An arginine projected from an alanine-rich helix of the target, a haem-binding domain-containing protein from Verrucomicrobiae, of which the sequence shown may be a single domain. Its long, positively charged side chain lay beside a patch of alanine, leucine and phenylalanine, with a glutamate and lysines nearby. All structures and binding effects described here were predicted by a model, and none was measured experimentally.

Target sequence: MHLARLAILSAILMAGAGAHPHVEPPVEESKAERDALLTSKTLTLSEGLPHLAKEAAAFAREEKRRDTQTLADFKFYTPDVKPDPARDQRLRQILADPASLAMWTQKRCGGFHPDWSFNWRSGRKDIHALVCFGCKELMILSPEQQLRYNLTPAAFKKLQAELVPLRAKHPGKPAS

Starting minibinder, 64 residues: QYEGLSDEEVEAIYQRNYGQLPEDLRSSETLQEMYRKFRSDPNPETKEVLLNFVIALLADYQSQ

Folding the sequences together gives this model.
């Protein structure tokens, strides 16, 4: 509920001209952002704070005692992480591949909570991809648009394998 | 979900939960911003956002 409200706020609705069915964006709508990642000179990662709803006290304590930044109404730890070159290349391939994404569907996942943000530039534009492990979703943000997708099972598994070892600041115990 | 609550009823629910929080949770920047938004623009959205978070904070704290 809370995160669905945030998505509505971020995607300002042009209400009033009758019922326009909201068609979820096809995967190709994010092609420019995803292609820019393949040639971008920069890719950094931001680790997400604890879940605002499910771990509310941990979120509030971490927000107070750690350096954080806000991206699209979500909080992330600073400074950003720069992955090693091999991981950098694998992450770019995963995120740029249209087979990693499917059209968004509504799920009962407790709301979108980004566990990580991927950050890159296209020219002077800042682009972000927010991954939610609980929802198995990816949100791509640019100055022009905000696009929400399901992660395919293969892409979700690959992202988990790359990102779980990078967890450093979240107060929970890593799986390994 | 908090439809039909007046601004005064939302304020009362907020203060009742807020007052039970320890100082480190009461000082949450996110909670304070949600409260400011409710005070400056009380509408169904700002009411829901505020009450959901303060209630979740207290419930999580009390379960520890």
């Amino acid at each position: 509920m809370h995160l669905a409200r945030l998505a509505i706020l971020s995607a300002i609705l042009m209400a009033g001209a009758g019922a326009h069915p909201h068609v979820e964006p096809p995967v190709e709508e994010s092609k420019a952002e995803r292609d820019a990642l393949l040639t971008s000179k920069t890719l950094t990662l931001s680790e997400g704070l604890p879940h605002l709803a499910k771990e509310a006290a941990a979120f509030a304590r971490e927000e107070k005692r750690r350096d954080t930044q806000t991206l699209a109404d979500f909080k992330f730890y600073t400074p950003d992480v720069k992955p090693d070159p091999a991981r950098d290349q694998r992450l770019r391939q995963i995120l740029a591949d249209p087979a990693s994404l499917a059209m968004w569907t509504q799920k009962r996942c407790g709301g979108f909570h980004p566990d990580w943000s991927f950050n890159w530039r296209s020219g002077r534009k800042d682009i972000h991809a927010l991954v939610c492990f609980g929802c198995k979703e990816l949100m791509i943000l640019s100055p022009e648009q905000q696009l929400r997708y399901n992660l395919t099972p293969a892409a979700f598994k690959k992202l988990q394998a790359e990102l779980v070892p990078l967890r450093a600041k979240h107060p929970g115990k890593p799986a390994s | 979900q908090y439809e039909g609550l007046s601004d005064e009823e939302v304020e009362a629910i907020y203060q009742r939960n807020y007052g039970q929080l320890p100082e480190d949770l009461r000082s949450s920047e996110t909670l304070q911003e949600m409260y400011r938004k409710f005070r400056s623009d009380p509408n169904p959205e700002t009411k829901e956002v505020l009450l959901n978070f303060v209630i979740a904070l207290l419930a999580d704290y009390q379960s520890q």

The arginine, target R61, formed a salt bridge with binder D24 and a hydrogen bond with binder Q64. Binder L25, F53 and L57 together covered target L52, A56, A57 and F59, while binder D60 hydrogen-bonded to the backbone of target A57. Farther along, binder S27 hydrogen-bonded to target K64, and binder S28 and T30 to target E63. Each mutant was made from the best design so far and compared with it, and every replacement was in the binder.

The first mutant, D24Q in helix 2, ranked worse than the starting design. Glutamine can form hydrogen bonds but lacks the charge with which aspartate had paired with target R61. Loss of that salt bridge was the likely cause, although the mutant could not be placed reliably on the target.

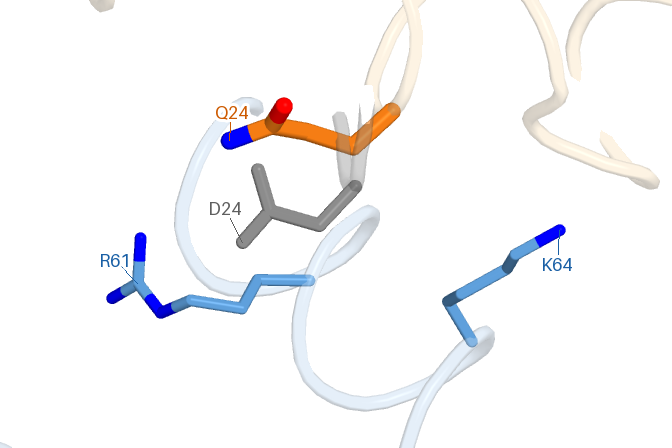
D24Q near target R61 and K64, with the old side chain in gray, the new one in orange and target residues in blue. Dashes in these pictures mark polar contacts in a single prediction; the text counts only contacts that most of the models share.

For P22T/L25Y, the predicted effect was negative. Binder P22, in a loop, had only grazed target R61, whereas L25 in helix 2 had rested against target A57 and R61. No dependable complex emerged, and either a changed loop or the bulk of tyrosine could have been responsible.

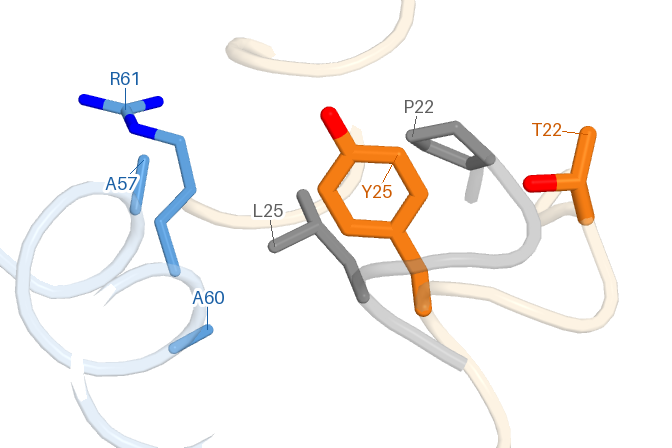
P22T/L25Y with target A57, A60 and R61.

L57F, in helix 4, was computed to be unfavorable. The leucine had lain against target A56, and a larger, rigid ring may have fitted poorly there. Where the ring would sit remained uncertain, and the starting design was retained.

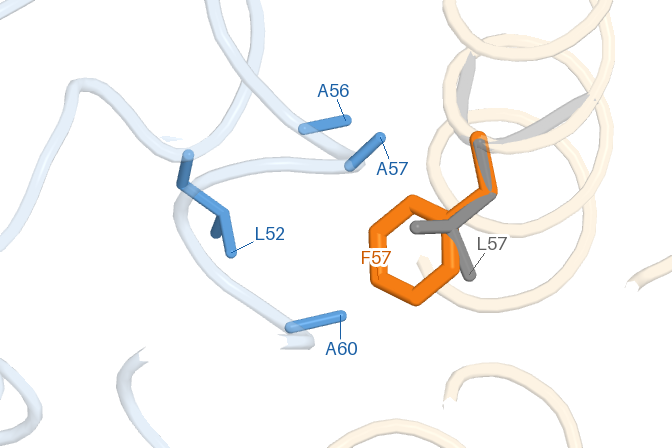
L57F laid onto the earlier design's pose, with target L52, A56, A57 and A60.

With S28A/E29K the modelled interaction got stronger, and both replacements were carried forward. Binder loop residue 28 traded a hydrogen bond to target E63 for nonpolar contact with target A60. In helix 3, binder E29 had formed a salt bridge with target K75 but had also sat near the like charge of target E63; the new lysine lay against that glutamate. Relief of repulsion was a plausible benefit, though this mutant did not separate the two contributions.

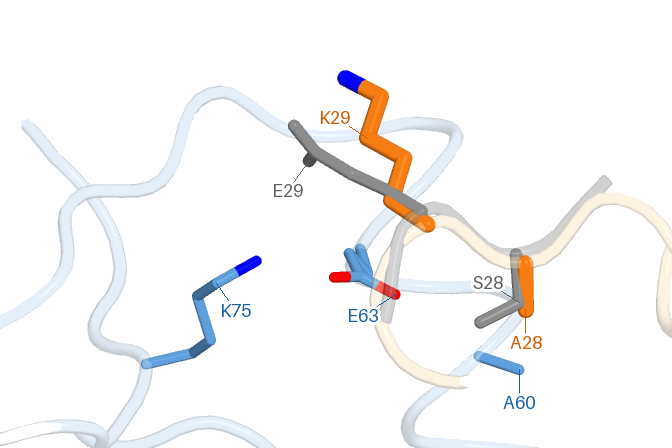
S28A/E29K with target A60, E63 and K75.

L25Y, now made alone, ranked far worse than the best design so far. The leucine's contact with target A57 and R61 gave way to a complex that could not be modelled with confidence. Tyrosine was thus harmful without P22T, perhaps because its ring was too large for the space between the helices.

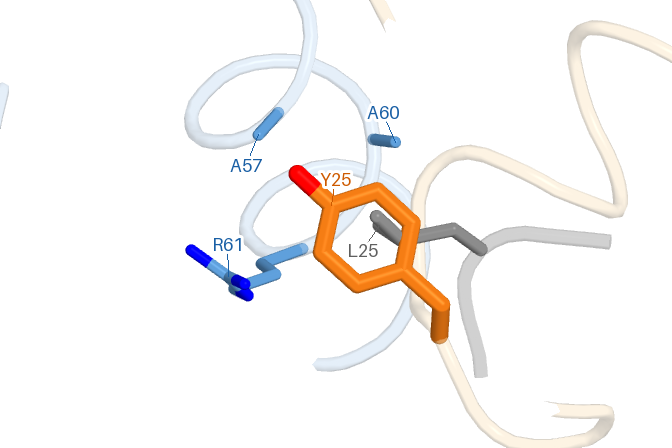
L25Y laid onto the earlier design's pose, with target A57, A60 and R61.

The double mutant L25I/A28I was inferior by the score. Binder residue 25 moved from target A57 and R61 to target A60, which binder residue 28 still touched. Binder L57 gained contact with target A57, but binder D24 lost its salt bridge and K29 its contact with target E63. Isoleucine branches close to the backbone, and either replacement may have nudged these charged neighbors out of position.

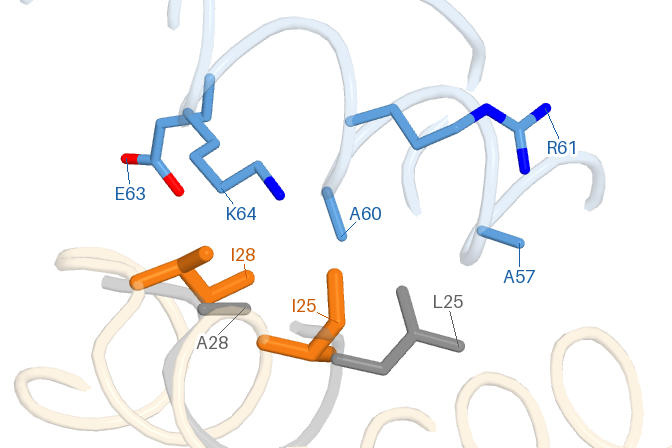
L25I/A28I with target A57, A60, R61, E63 and K64.

A59R, in helix 4, had a large positive predicted effect and joined the best design so far. The alanine had made no lasting contact, whereas the arginine hydrogen-bonded to the backbone of target A53, and the binder shifted on the target. Loops often leave backbone carbonyls exposed, so a long hydrogen-bond donor probably supplied an additional anchor here.

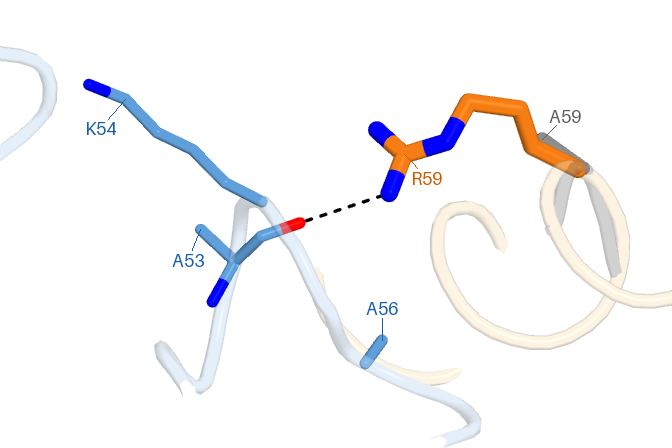
A59R with target A53, K54 and A56, the old binder laid onto the new pose.

K29E, which restored the original residue, was computed to be strongly unfavorable. Binder K29 had lain against target E63 and hydrogen-bonded to it through its own backbone; with glutamate, no reliable arrangement was found. Repulsion between the two carboxylates was a reasonable explanation, and the result suggested that lysine had contributed to the gain from S28A/E29K.

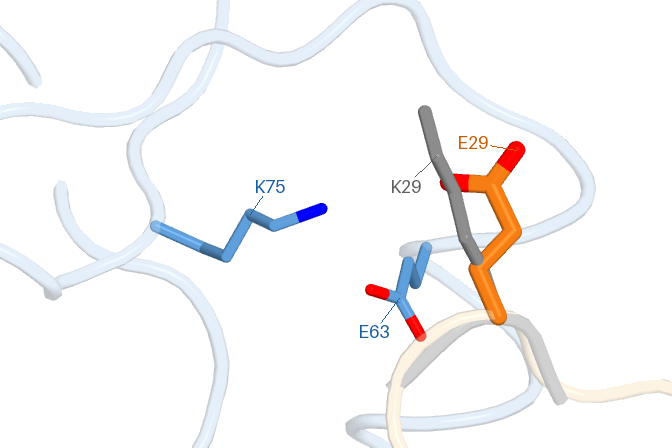
K29E beside target E63 and K75.

The modelled interaction got much weaker with E45I, in helix 4. The glutamate had touched target A7, near the target's N terminus, while isoleucine found no steady partner. The binder shifted, its F53 losing contact with target A56 and F59, and its R59 losing the bond to target A53. The damage apparently spread to the main interface, though the contacts did not show why.

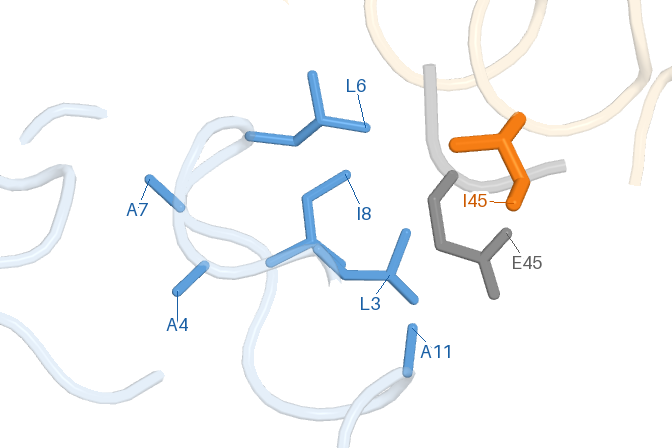
E45I with target L3, A4, L6, A7, I8 and A11.

R59W ranked far worse. Tryptophan made no persistent contact in place of the arginine's hydrogen bond to target A53. The binder moved, and its D60 also lost a bond to the backbone of target A56. Since neither alanine nor tryptophan engaged the target, the position seemed to call for a flexible polar side chain, with size alone being insufficient.

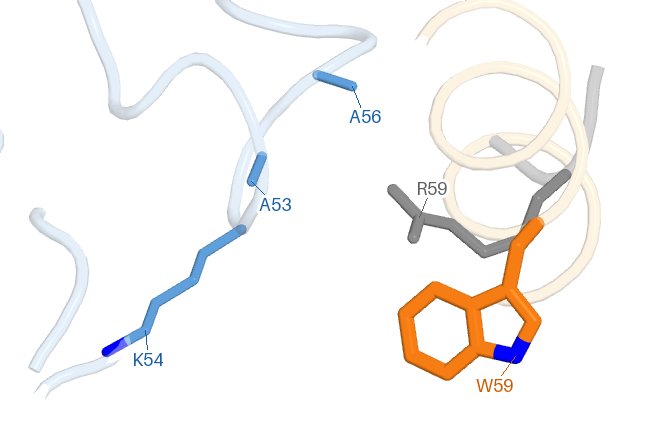
R59W near target A53, K54 and A56.

K29R left the ranking essentially unchanged, and lysine was kept. Like the lysine, arginine lay against target E63; it hydrogen-bonded to that residue's backbone but also approached the like charge of target K75. These effects may have offset each other, leaving either basic residue acceptable.

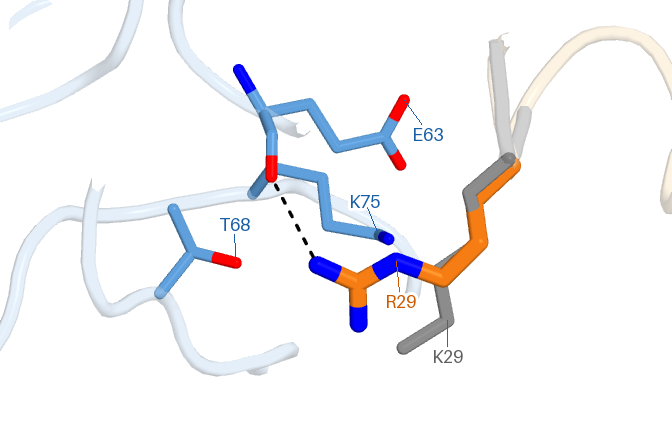
K29R with target E63, T68 and K75.

At the same position, K29H was far inferior by the score. The lysine's contacts with target E63 could not be followed into the mutant, whose placement was uncertain. Histidine is shorter and mostly uncharged at neutral pH, so this outcome, like those for glutamate and arginine, was consistent with a preference for a long, positive side chain.

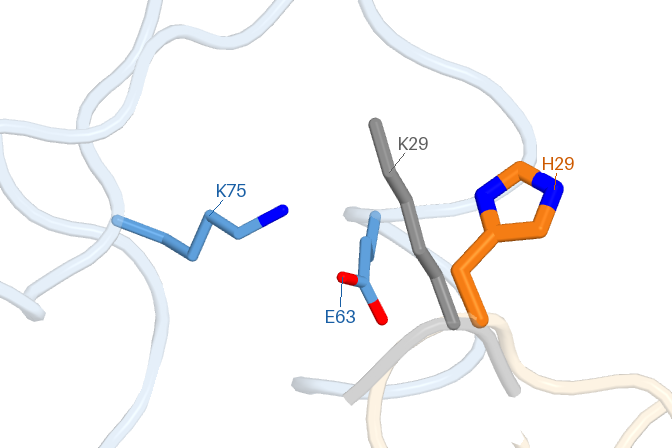
K29H beside target E63 and K75.

The predicted effect of D24A was strongly negative. Alanine removed the carboxylate that had paired with target R61, and no trustworthy complex resulted. Both a polar and a small neutral replacement had now fared poorly here, which pointed to the charge as the useful feature.

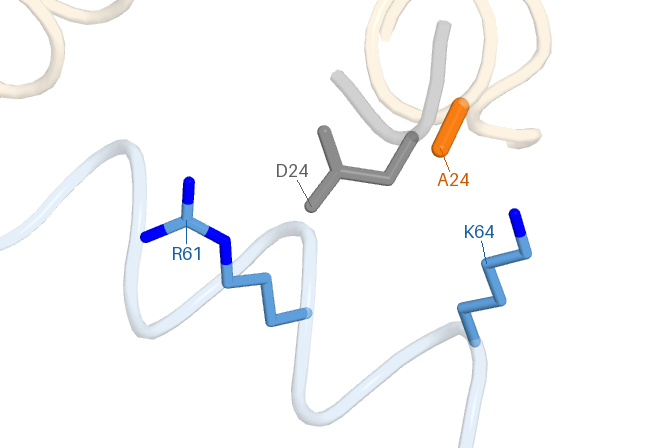
D24A laid onto the earlier design's pose, with target R61 and K64.

E23Q/A56P ranked far worse, and its position on the target was unresolved. Binder E23, in helix 2, had made no steady contact, and binder A56, in helix 4, had only brushed target A53 and A56. Proline lacks the amide hydrogen that a helix needs and may have distorted the segment carrying binder F53, L57 and R59. A contribution from E23Q could not be excluded.

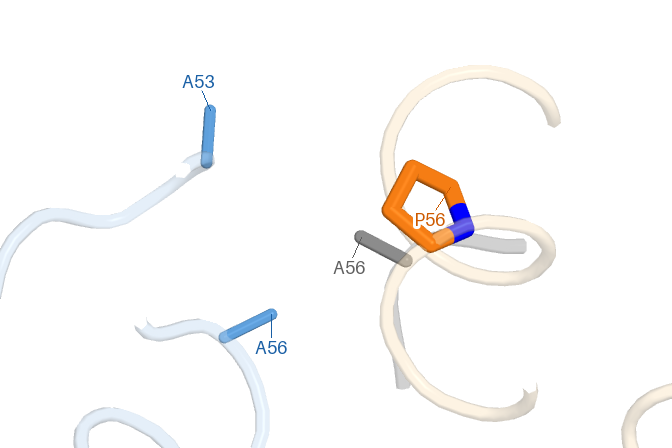
The A56P replacement in the binder, opposite target A53 and A56.

E45F was computed to be highly unfavorable. The glutamate had met target A7 in a largely nonpolar stretch that might have seemed suited to phenylalanine, yet the mutant gave no convincing complex. As with isoleucine, added hydrophobicity did not help, for reasons the original contact left unexplained.

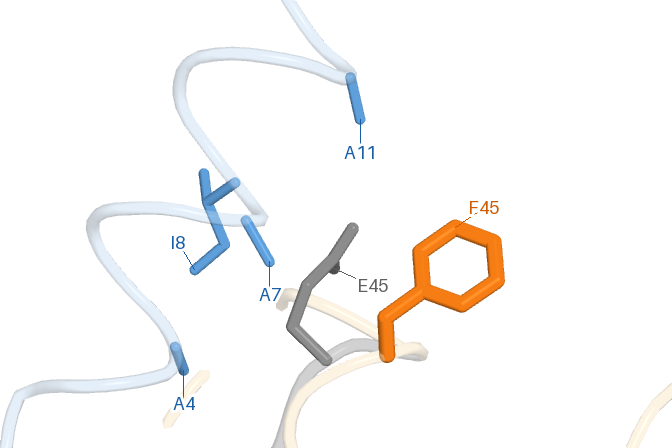
E45F laid onto the earlier design's pose, with target A4, A7, I8 and A11.

With E45Y/D60F, the modelled interaction became much weaker. Binder E45 had touched target A7, while binder D60, also in helix 4, had rested on target A57 and hydrogen-bonded to the backbone of target A56 and A57. The new contacts were uncertain, but a phenylalanine side chain cannot make such bonds. Because other replacements of E45 had been costly alone, the loss could not be assigned to D60F.

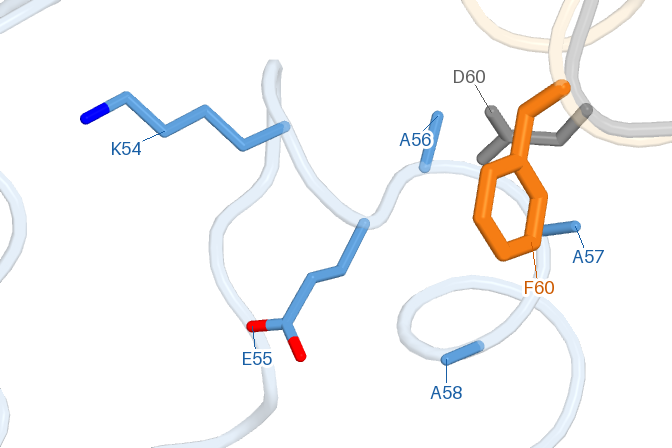
D60F laid onto the earlier design's pose, with target K54, E55, A56, A57 and A58.

Q64E, at the binder's C terminus, ranked better and was carried forward. The glutamine had hydrogen-bonded to target R61 in the starting design but by this stage had no steady partner. Glutamate, nearly identical in shape, formed a salt bridge with that arginine. Charge attraction probably held the chain end more effectively than a neutral amide had.

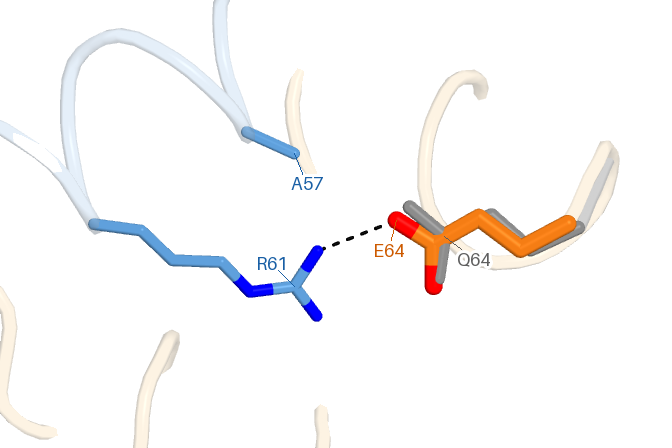
Q64E with target A57 and R61.

A56T proved far inferior by the score. Binder A56 had made only glancing contact with target A53 and A56, and the threonine mutant could not be positioned reliably. Threonine is bulkier than alanine and less suited to a helix. Taken with the proline-containing mutant, this suggested that even a lightly contacting position can need a small, helix-favoring residue.

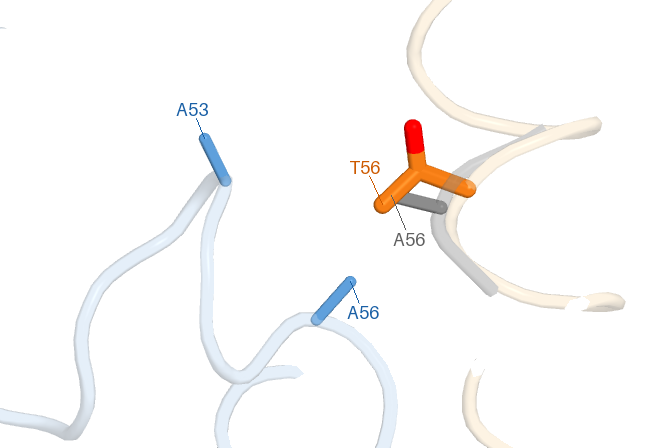
The A56T replacement in the binder, opposite target A53 and A56.

For K29I/L57I, the predicted effect was large and negative. Binder K29 by now only skimmed target E63, as did its replacement, and binder I57 kept the leucine's contact with target A56 while adding target A57. The binder shifted, however, and its R59 lost the hydrogen bond to target A53. Either the lost charge or the altered branching could have been responsible, and the added contact did not compensate.

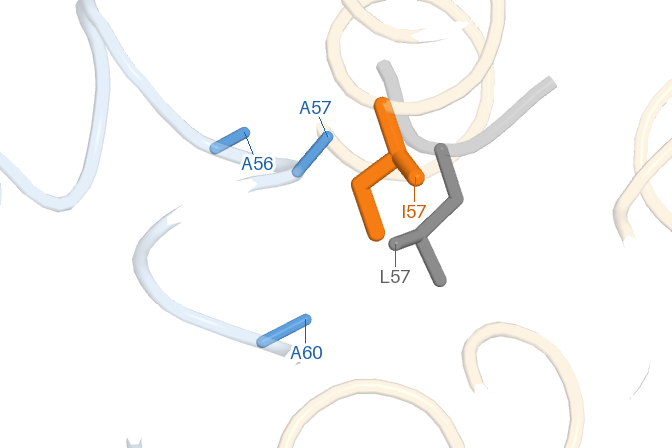
L57I with target A56, A57 and A60.

The best design overall carried S28A/E29K/A59R/Q64E. It ranked far better than the starting design, and its interface was predicted with confidence.

Final sequence: QYEGLSDEEVEAIYQRNYGQLPEDLRSAKTLQEMYRKFRSDPNPETKEVLLNFVIALLRDYQSE

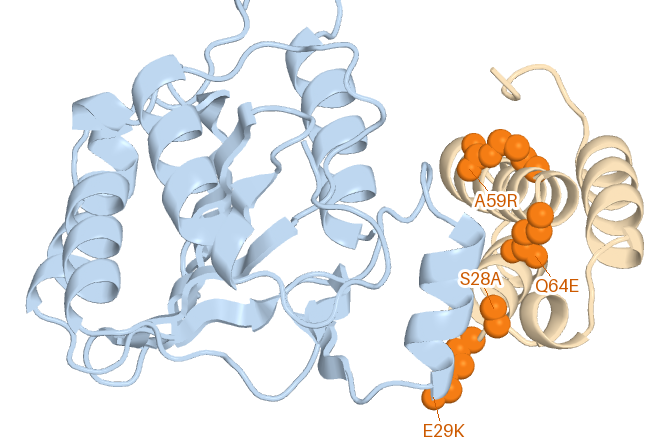
The whole final complex, with the target in pale blue, the binder in pale orange and the side chains that differ from the start as orange spheres.

The predictions favored a binder with a closely fitted nonpolar center and polar anchors around it. In the center, binder L25, A28 and L57 met the target's alanines, and binder F53 covered target L52, A56 and F59. Around them, the preferred binder residues were acids at 24 and 64 for target R61, lysine or arginine at 29 near target E63, and arginine at 59 to reach the backbone of target A53. Binder S27, T30 and D60 added hydrogen bonds to target K64, target E63 and the backbone of target A56 and A57, respectively, although neither these three nor F53 was tested alone.

The predictions disfavored removing the charge at binder position 24, placing glutamate or histidine at 29, and putting aromatic rings at 25, 57 or 59. They also favored leaving binder A56 small and binder E45 as glutamate. Against this target, larger hydrophobic side chains brought no computed benefit, and the gains came with mutants that set a suitably charged residue at the rim of the existing interface.